# Reading minibinder substitutions against a DUF2442 protein

The target is a DUF2442 domain-containing protein from Bacteroidales.

Target sequence: MNNPKISFENGYIHLTTRDKREGKLPIRLYPRLYNASHEQLQDYYFSPMGIHWPKLDEDLSFEGFFLTENHPKNNSALCKLFFEYPELNLRQVAKSAGLNTTLLQQYVDGHKKPSAERLKQIEEYIHRLGKELSEYCLSAIE

Starting binder: MSKKEVKKIIKKLKKILKNIKKNPDNREVKVALREFIRQLEYYVASDDDDDEEVVKKIVNRFKALIKKYSKNYKKYIDKIDKLFQ

In silico complex, binder last:
């Protein structure tokens, strides 16, 4: 039997269990891991139950990688966006992007598929917000 | 049980987590409790209606996990039962 393995790639922590099941979790939803340096992320150990970072005070269970609730409800890009960025308020994004809130919720829940034009509209807003946030200067405000 | 009530329970569970002594005997309970809190937080944050069956499922998952891996599971089951009365 092989030991479990983890790796940190593309904003995810990847797990291969002893019995060869593979899972991943988005690191940004685990702030103690997300804010850690690469060196700190390597300072972990395994138990029969999971992965432990004692200096970061974080633990992940192996079973947690496979719980439905720890993953987006569906594979759509919009569902993943709102799952990975809980800072985004769905109703506010809809209003700011010029969309009906109920319609955006239907896209996220997988009840309707947005057109390419609708996806572009949402993406343009998200990119504009990101640029404005990156340029926002808190230290220069008096 | 409402999401508002679950939010209060999450705060109490976080206090229990903070007070768990660091030693090998408590490691499994600590991991299970972190997972339990995360699952409850996801439930509270969802736009879904209050759903007592979802909460019950999360509670039973936690209990099963600590029974499987922890020698000290009984006192934590008692603590959880008191919180969810």

Nothing here is measured in a lab: every structure and outcome is a computed prediction.

## 1. K22D

Binder K22 sits in a loop, grazing target P54. The predicted outcome of K22D is a gain in binding, making this the current lead, on which candidates build until another replaces it.

D22 only brushes target Y45 and P54. Elsewhere, binder E28 gains a hydrogen bond to target S47, while binder V31 and A32 gain contact with target L60 and M49, respectively. The benefit may be indirect, through better seating of helix 2.

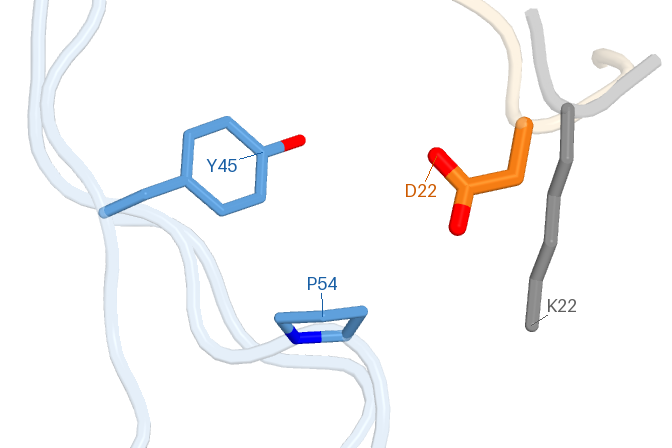
K22D near target Y45 and P54, with the old side chain gray, the new one orange and target residues blue. The close-ups each come from a single predicted structure, whose polar contacts are dashed; the discussion ignores those that don't recur across predictions.

## 2. V31M

Binder V31, in helix 2, nestles against target M49, H52, D59, L60 and S61. A quick pass on V31M predicts that it hurts binding.

Methionine also reaches target G50 and I51, but binder E28 and E35 lose their hydrogen bonds to target S47 and S61. The longer side chain probably unsettles its neighbors, so touching more of the target need not help.

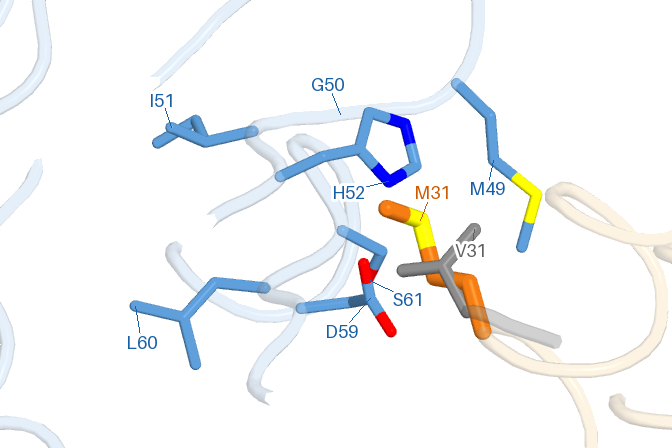
V31M with target M49, G50, I51, H52 and D59.

## 3. V31F

The same valine, lying between target M49 and the D59–S61 strand, now becomes aromatic. Under V31F, the interface is expected to become much weaker.

The binder can no longer be placed reliably. A rigid ring is probably too bulky for this spot.

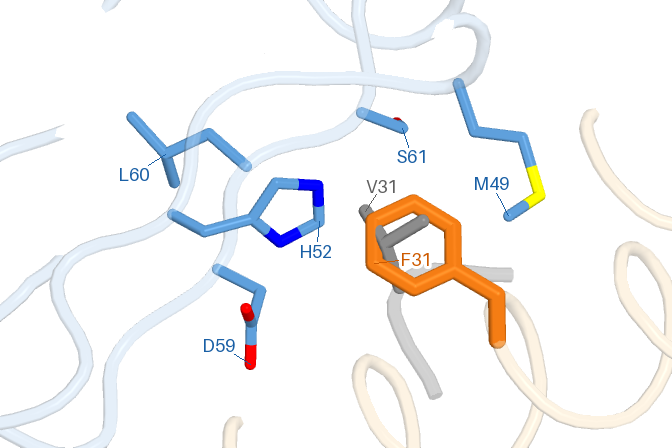
V31F with target M49, H52, D59, L60 and S61.

## 4. V31F, R38L, Y69W

V31F returns with two more binder substitutions. R38 (helix 2) contacts target Y30, salt-bridges E58 and hydrogen-bonds to the D59 backbone; Y69 (helix 3) rests on target P48 and M49. The predicted outcome is a large loss of binding.

No dependable complex emerges. V31F does that alone, so we learn little about the other two.

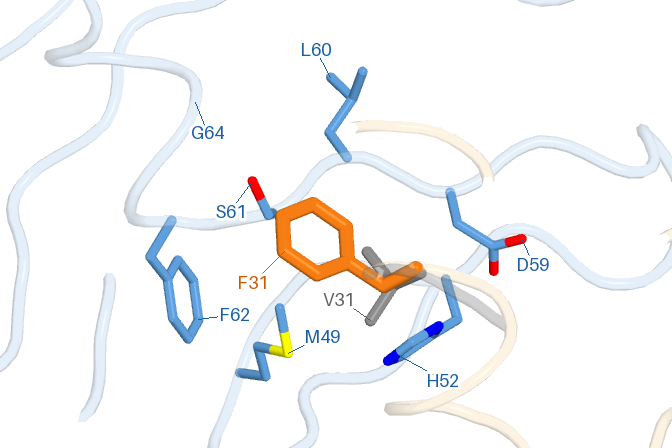
V31F laid onto the earlier design's pose, with target M49, H52 and D59–F62.

## 5. Y42F

Binder Y42, in helix 2, leans against target E69. On a quick pass, Y42F seems binding-neutral in the prediction, and the current lead stays.

Phenylalanine keeps that contact, suggesting the hydroxyl contributes little.

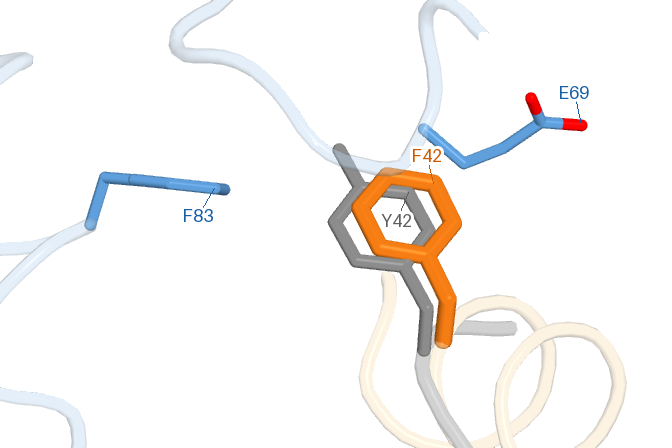
Y42F with target E69 and F83.

## 6. K30V

Binder K30, in helix 2, forms a salt bridge with target D57. Under K30V, the modelled interface becomes neither stronger nor weaker, so lysine stays.

Valine gives up the bridge and merely skims target D59. That charge pair looks dispensable, perhaps because binder R34 also engages D57.

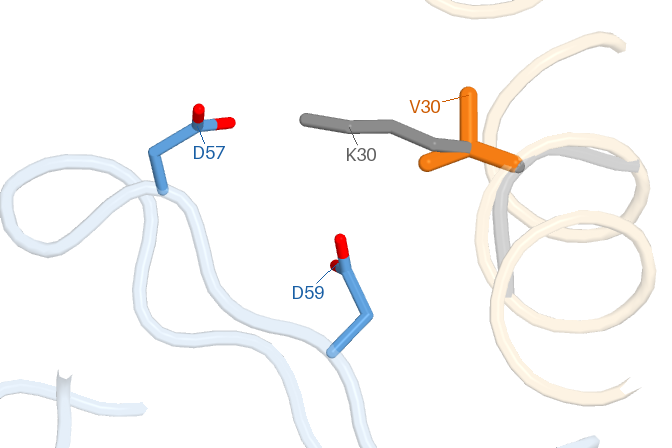
K30V with target D57 and D59.

## 7. D22W, E28A, R34Y

Binder D22 lightly touches target Y45 and P54. In helix 2, E28 hydrogen-bonds to target S47 and the M49 backbone, and R34 salt-bridges target D57, E58 and D59, despite the target's own R32 nearby. The computed outcome of these substitutions is a large loss of binding.

The binder's position becomes uncertain. Stripping polar anchors, especially an arginine facing an acidic patch, is a plausible cause, but no substitution is isolated.

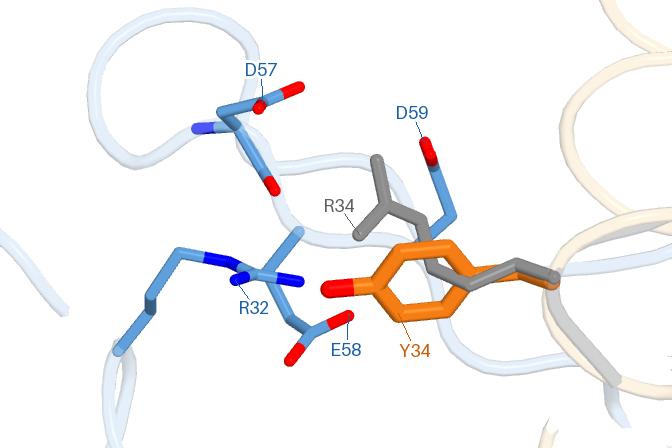
R34Y laid onto the earlier design's pose, with target R32, D57, E58 and D59.

## 8. R27M, E35K, Y69N

In binder helix 2, R27 lies against target Y45 and H52, hydrogen-bonding to Y45, while E35 hydrogen-bonds to target S61 and N70 and touches L67. Binder Y69 covers target P48 and M49. A quick pass predicts that this trio hurts binding badly.

There is no trustworthy pose to inspect. Lost hydrogen bonds, the charge reversal and the missing aromatic ring could each contribute.

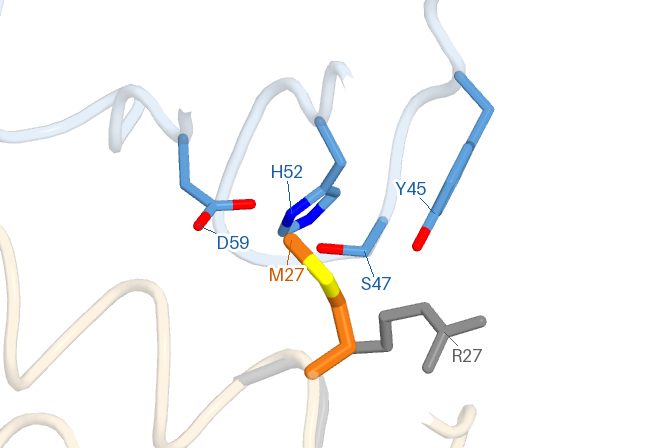
R27M laid onto the earlier design's pose, with target Y45, S47, H52 and D59.

## 9. A32S, R61Y, L65H

Binder A32 (helix 2) and L65 (helix 3) both touch target M49. Binder R61 (helix 3) contacts target L67 and salt-bridges E69. Under these substitutions, the interface is predicted to become far weaker.

The docking is unresolved. Making the surroundings of M49 more polar while removing a salt bridge may be responsible, though the effects cannot be separated.

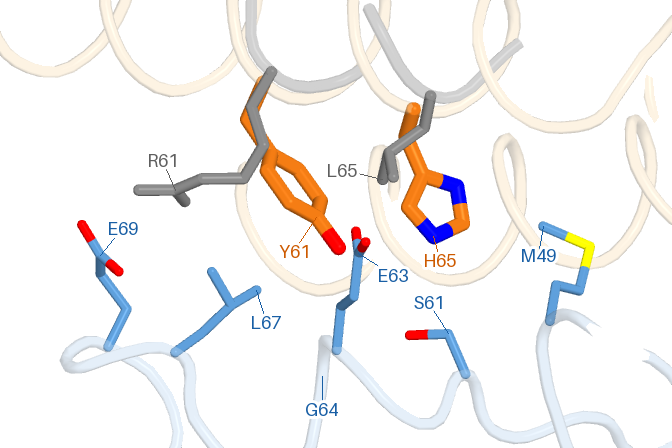
R61Y and L65H with target M49, E63, L67 and E69.

## 10. V31I

Back to binder V31, which meets target M49, H52 and D59–S61. The predicted outcome of V31I is a gain in binding, and it becomes the current lead.

Isoleucine contacts target M49, G50, D59 and S61. Binder R27 gains a hydrogen bond to target H52 and a salt bridge to D59, while binder K30 loses its bridge. Isoleucine keeps valine's beta branching and adds one carbon, which probably fills the space without methionine's reach or phenylalanine's bulk.

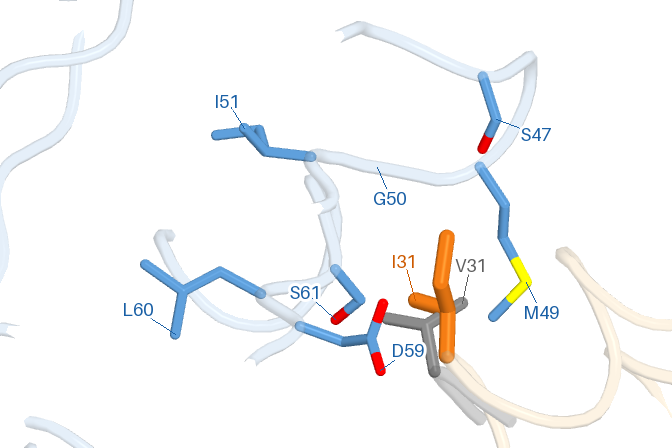
V31I with target M49, G50, D59 and S61.

## 11. E28D

Binder E28 touches target P48 and M49 and hydrogen-bonds to S47 and the M49 backbone. On a quick pass, E28D seems to hurt predicted binding.

Aspartate keeps both hydrogen bonds but loses P48. Binder D22 picks up target H52, while binder R27 loses its new bonds to H52 and D59. The shorter side chain may draw this end of the helix into a position that suits R27 less.

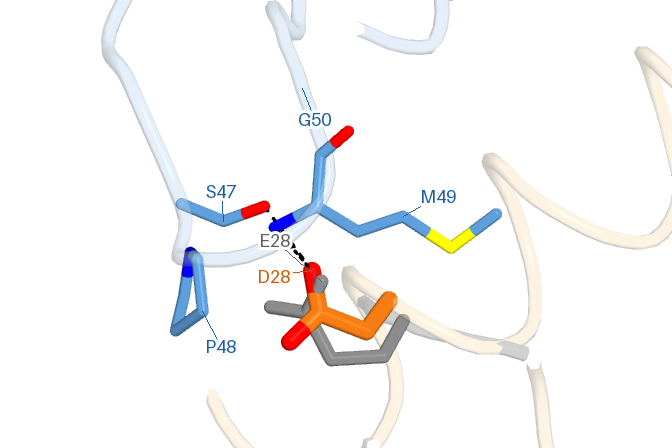
E28D with target S47, P48, M49 and G50.

## 12. I80V

Binder I80, in helix 4, has no lasting contact with the target. Under I80V, the interface is expected to stay about as strong, and the current lead is unchanged.

Valine makes no steady contact either, consistent with a mild change away from the interface.

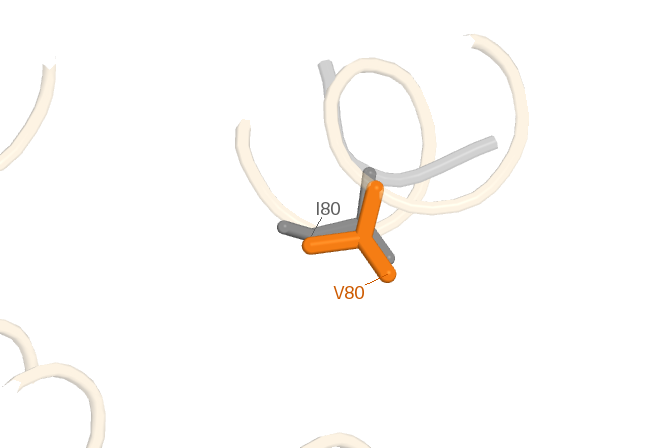
I80V, with no target residue close enough to draw.

## 13. I31L, F36L, L65Q

Binder I31 sits against target M49, G50, D59 and S61, binder L65 touches target M49, and F36 (helix 2) has no steady partner on the target. The modelled outcome is a loss of binding.

L31 adds target H52 and L60, L36 stays out of contact, and Q65 keeps M49 while hydrogen-bonding to target E63. Binder R27 again loses its bonds to H52 and D59. Losing beta branching at 31 could explain the result, but so could either companion substitution.

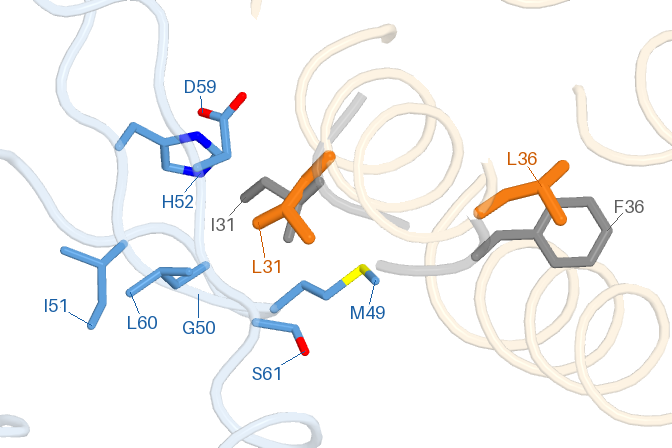
I31L and F36L with target M49–H52 and D59–S61.

## 14. E28P

Binder E28 holds the target's S47–M49 stretch through hydrogen bonds and close contact. A quick pass on E28P predicts that it hurts binding severely.

No convincing arrangement is found. Proline cannot make those side-chain hydrogen bonds and may also distort helix 2.

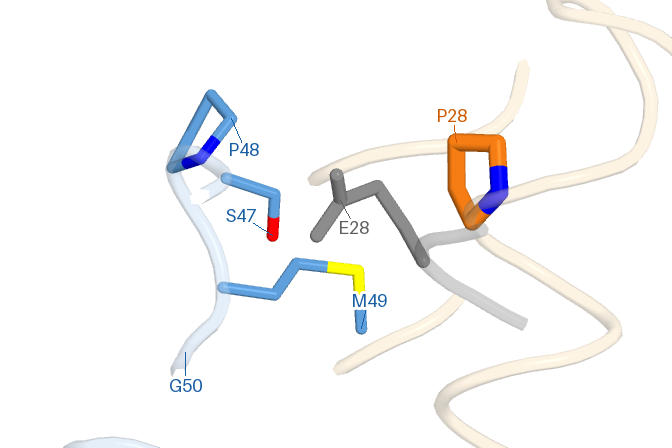
E28P with target S47, P48, M49 and G50.

## 15. Q39W

Binder Q39, in helix 2, rests against target L67. Under Q39W, the interface is predicted to become weaker.

Tryptophan still meets L67, but binder E35 no longer does, and binder R27 loses its bridge to target D59. Although other polar contacts appear, the large ring may crowd its neighbors.

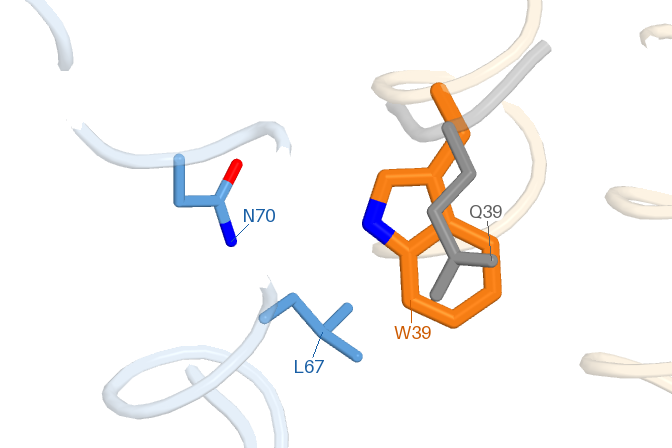
Q39W with target L67 and N70.

## 16. R27W, E28D, D49P

Binder R27 hydrogen-bonds to target Y45 and H52 and salt-bridges D59, E28 holds target S47–M49, and binder D49 sits in a loop without steady target contact. The predicted outcome is a gain in binding, and all three enter the current lead.

W27 lies across target Y45, S47 and H52, hydrogen-bonding to H52. D28 keeps its hydrogen bonds, binder D22 engages target H52, and P49 remains off the interface. Since E28D alone is unfavorable, the gain presumably depends on one or both companions. Tryptophan's broad ring may suit the geometry that disadvantages arginine, though proline could help by stiffening its loop.

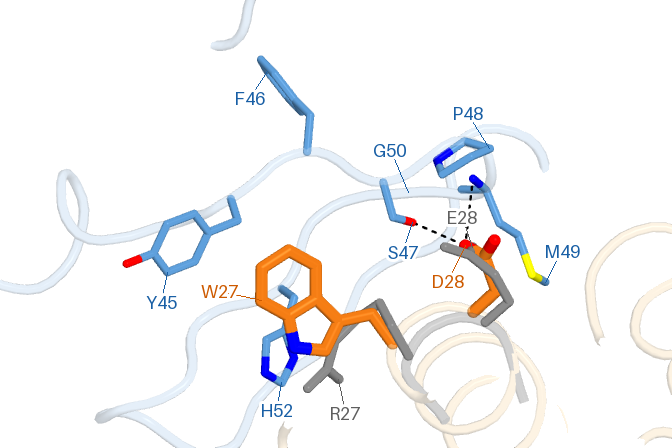
R27W and E28D with target Y45, S47, M49 and H52.

## 17. D28S, E35M, Q39H

Binder D28 hydrogen-bonds to target S47 and the M49 backbone, E35 to target S61 and N70, and Q39, in this lead, to N70. On a quick pass, these substitutions seem to hurt predicted binding greatly.

The binder shifts. S28 only grazes target M49, M35 contacts M49 and S61, and H39 has no steady partner. Binder D22 lets go of target H52, and binder R38 moves close to the like-charged target R32. Losing hydrogen bonds at both ends of the helix's contact stretch probably lets it slide.

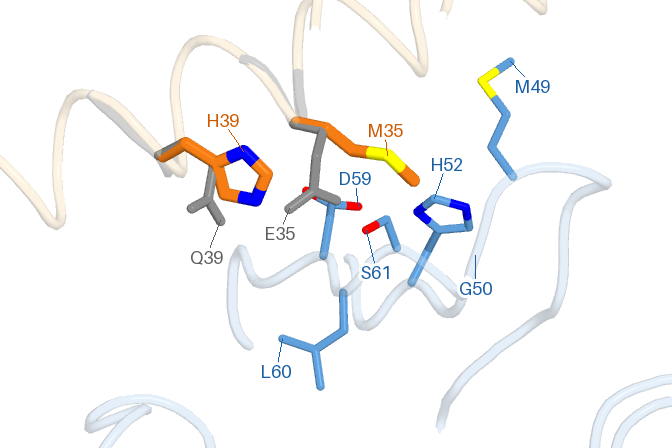
E35M and Q39H, with the old binder laid onto the new pose, near target M49, H52, D59 and S61.

## What this target wants

The best design overall is candidate 16, carrying K22D, R27W, E28D, V31I and D49P. Its predicted binding is far better than the starting binder's.

Final binder: MSKKEVKKIIKKLKKILKNIKDNPDNWDVKIALREFIRQLEYYVASDDPDDEEVVKKIVNRFKALIKKYSKNYKKYIDKIDKLFQ

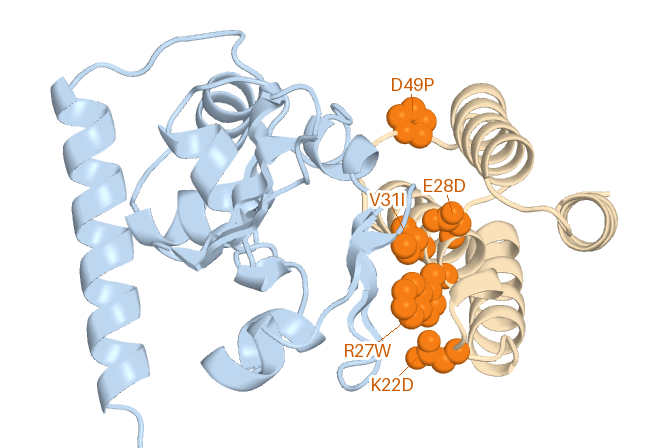
The final complex, with the target pale blue, the binder pale orange and side chains that differ from the start as orange spheres.

The predictions favor an interface carried by binder helix 2. Position 31 wants a compact, beta-branched hydrophobe beside target M49, ideally isoleucine. Position 28 wants an acid that hydrogen-bonds to target S47 and the M49 backbone: glutamate alongside R27, or aspartate in combination with W27 and P49. W27 covers target Y45 and H52, and position 22 does better with aspartate than lysine.

The favored designs also keep binder R34 and R38 against the target's acidic D57–D59 stretch, E35 bonded to target S61 and N70, R61 paired with target E69, and A32, L65 and Y69 around target M49. These are only changed in groups, so their individual importance is less certain.

Binder positions 30, 42 and 80 tolerate the substitutions tried. The predictions argue against long or aromatic side chains at 31, proline at 28, tryptophan at 39, and removing several polar anchors at once.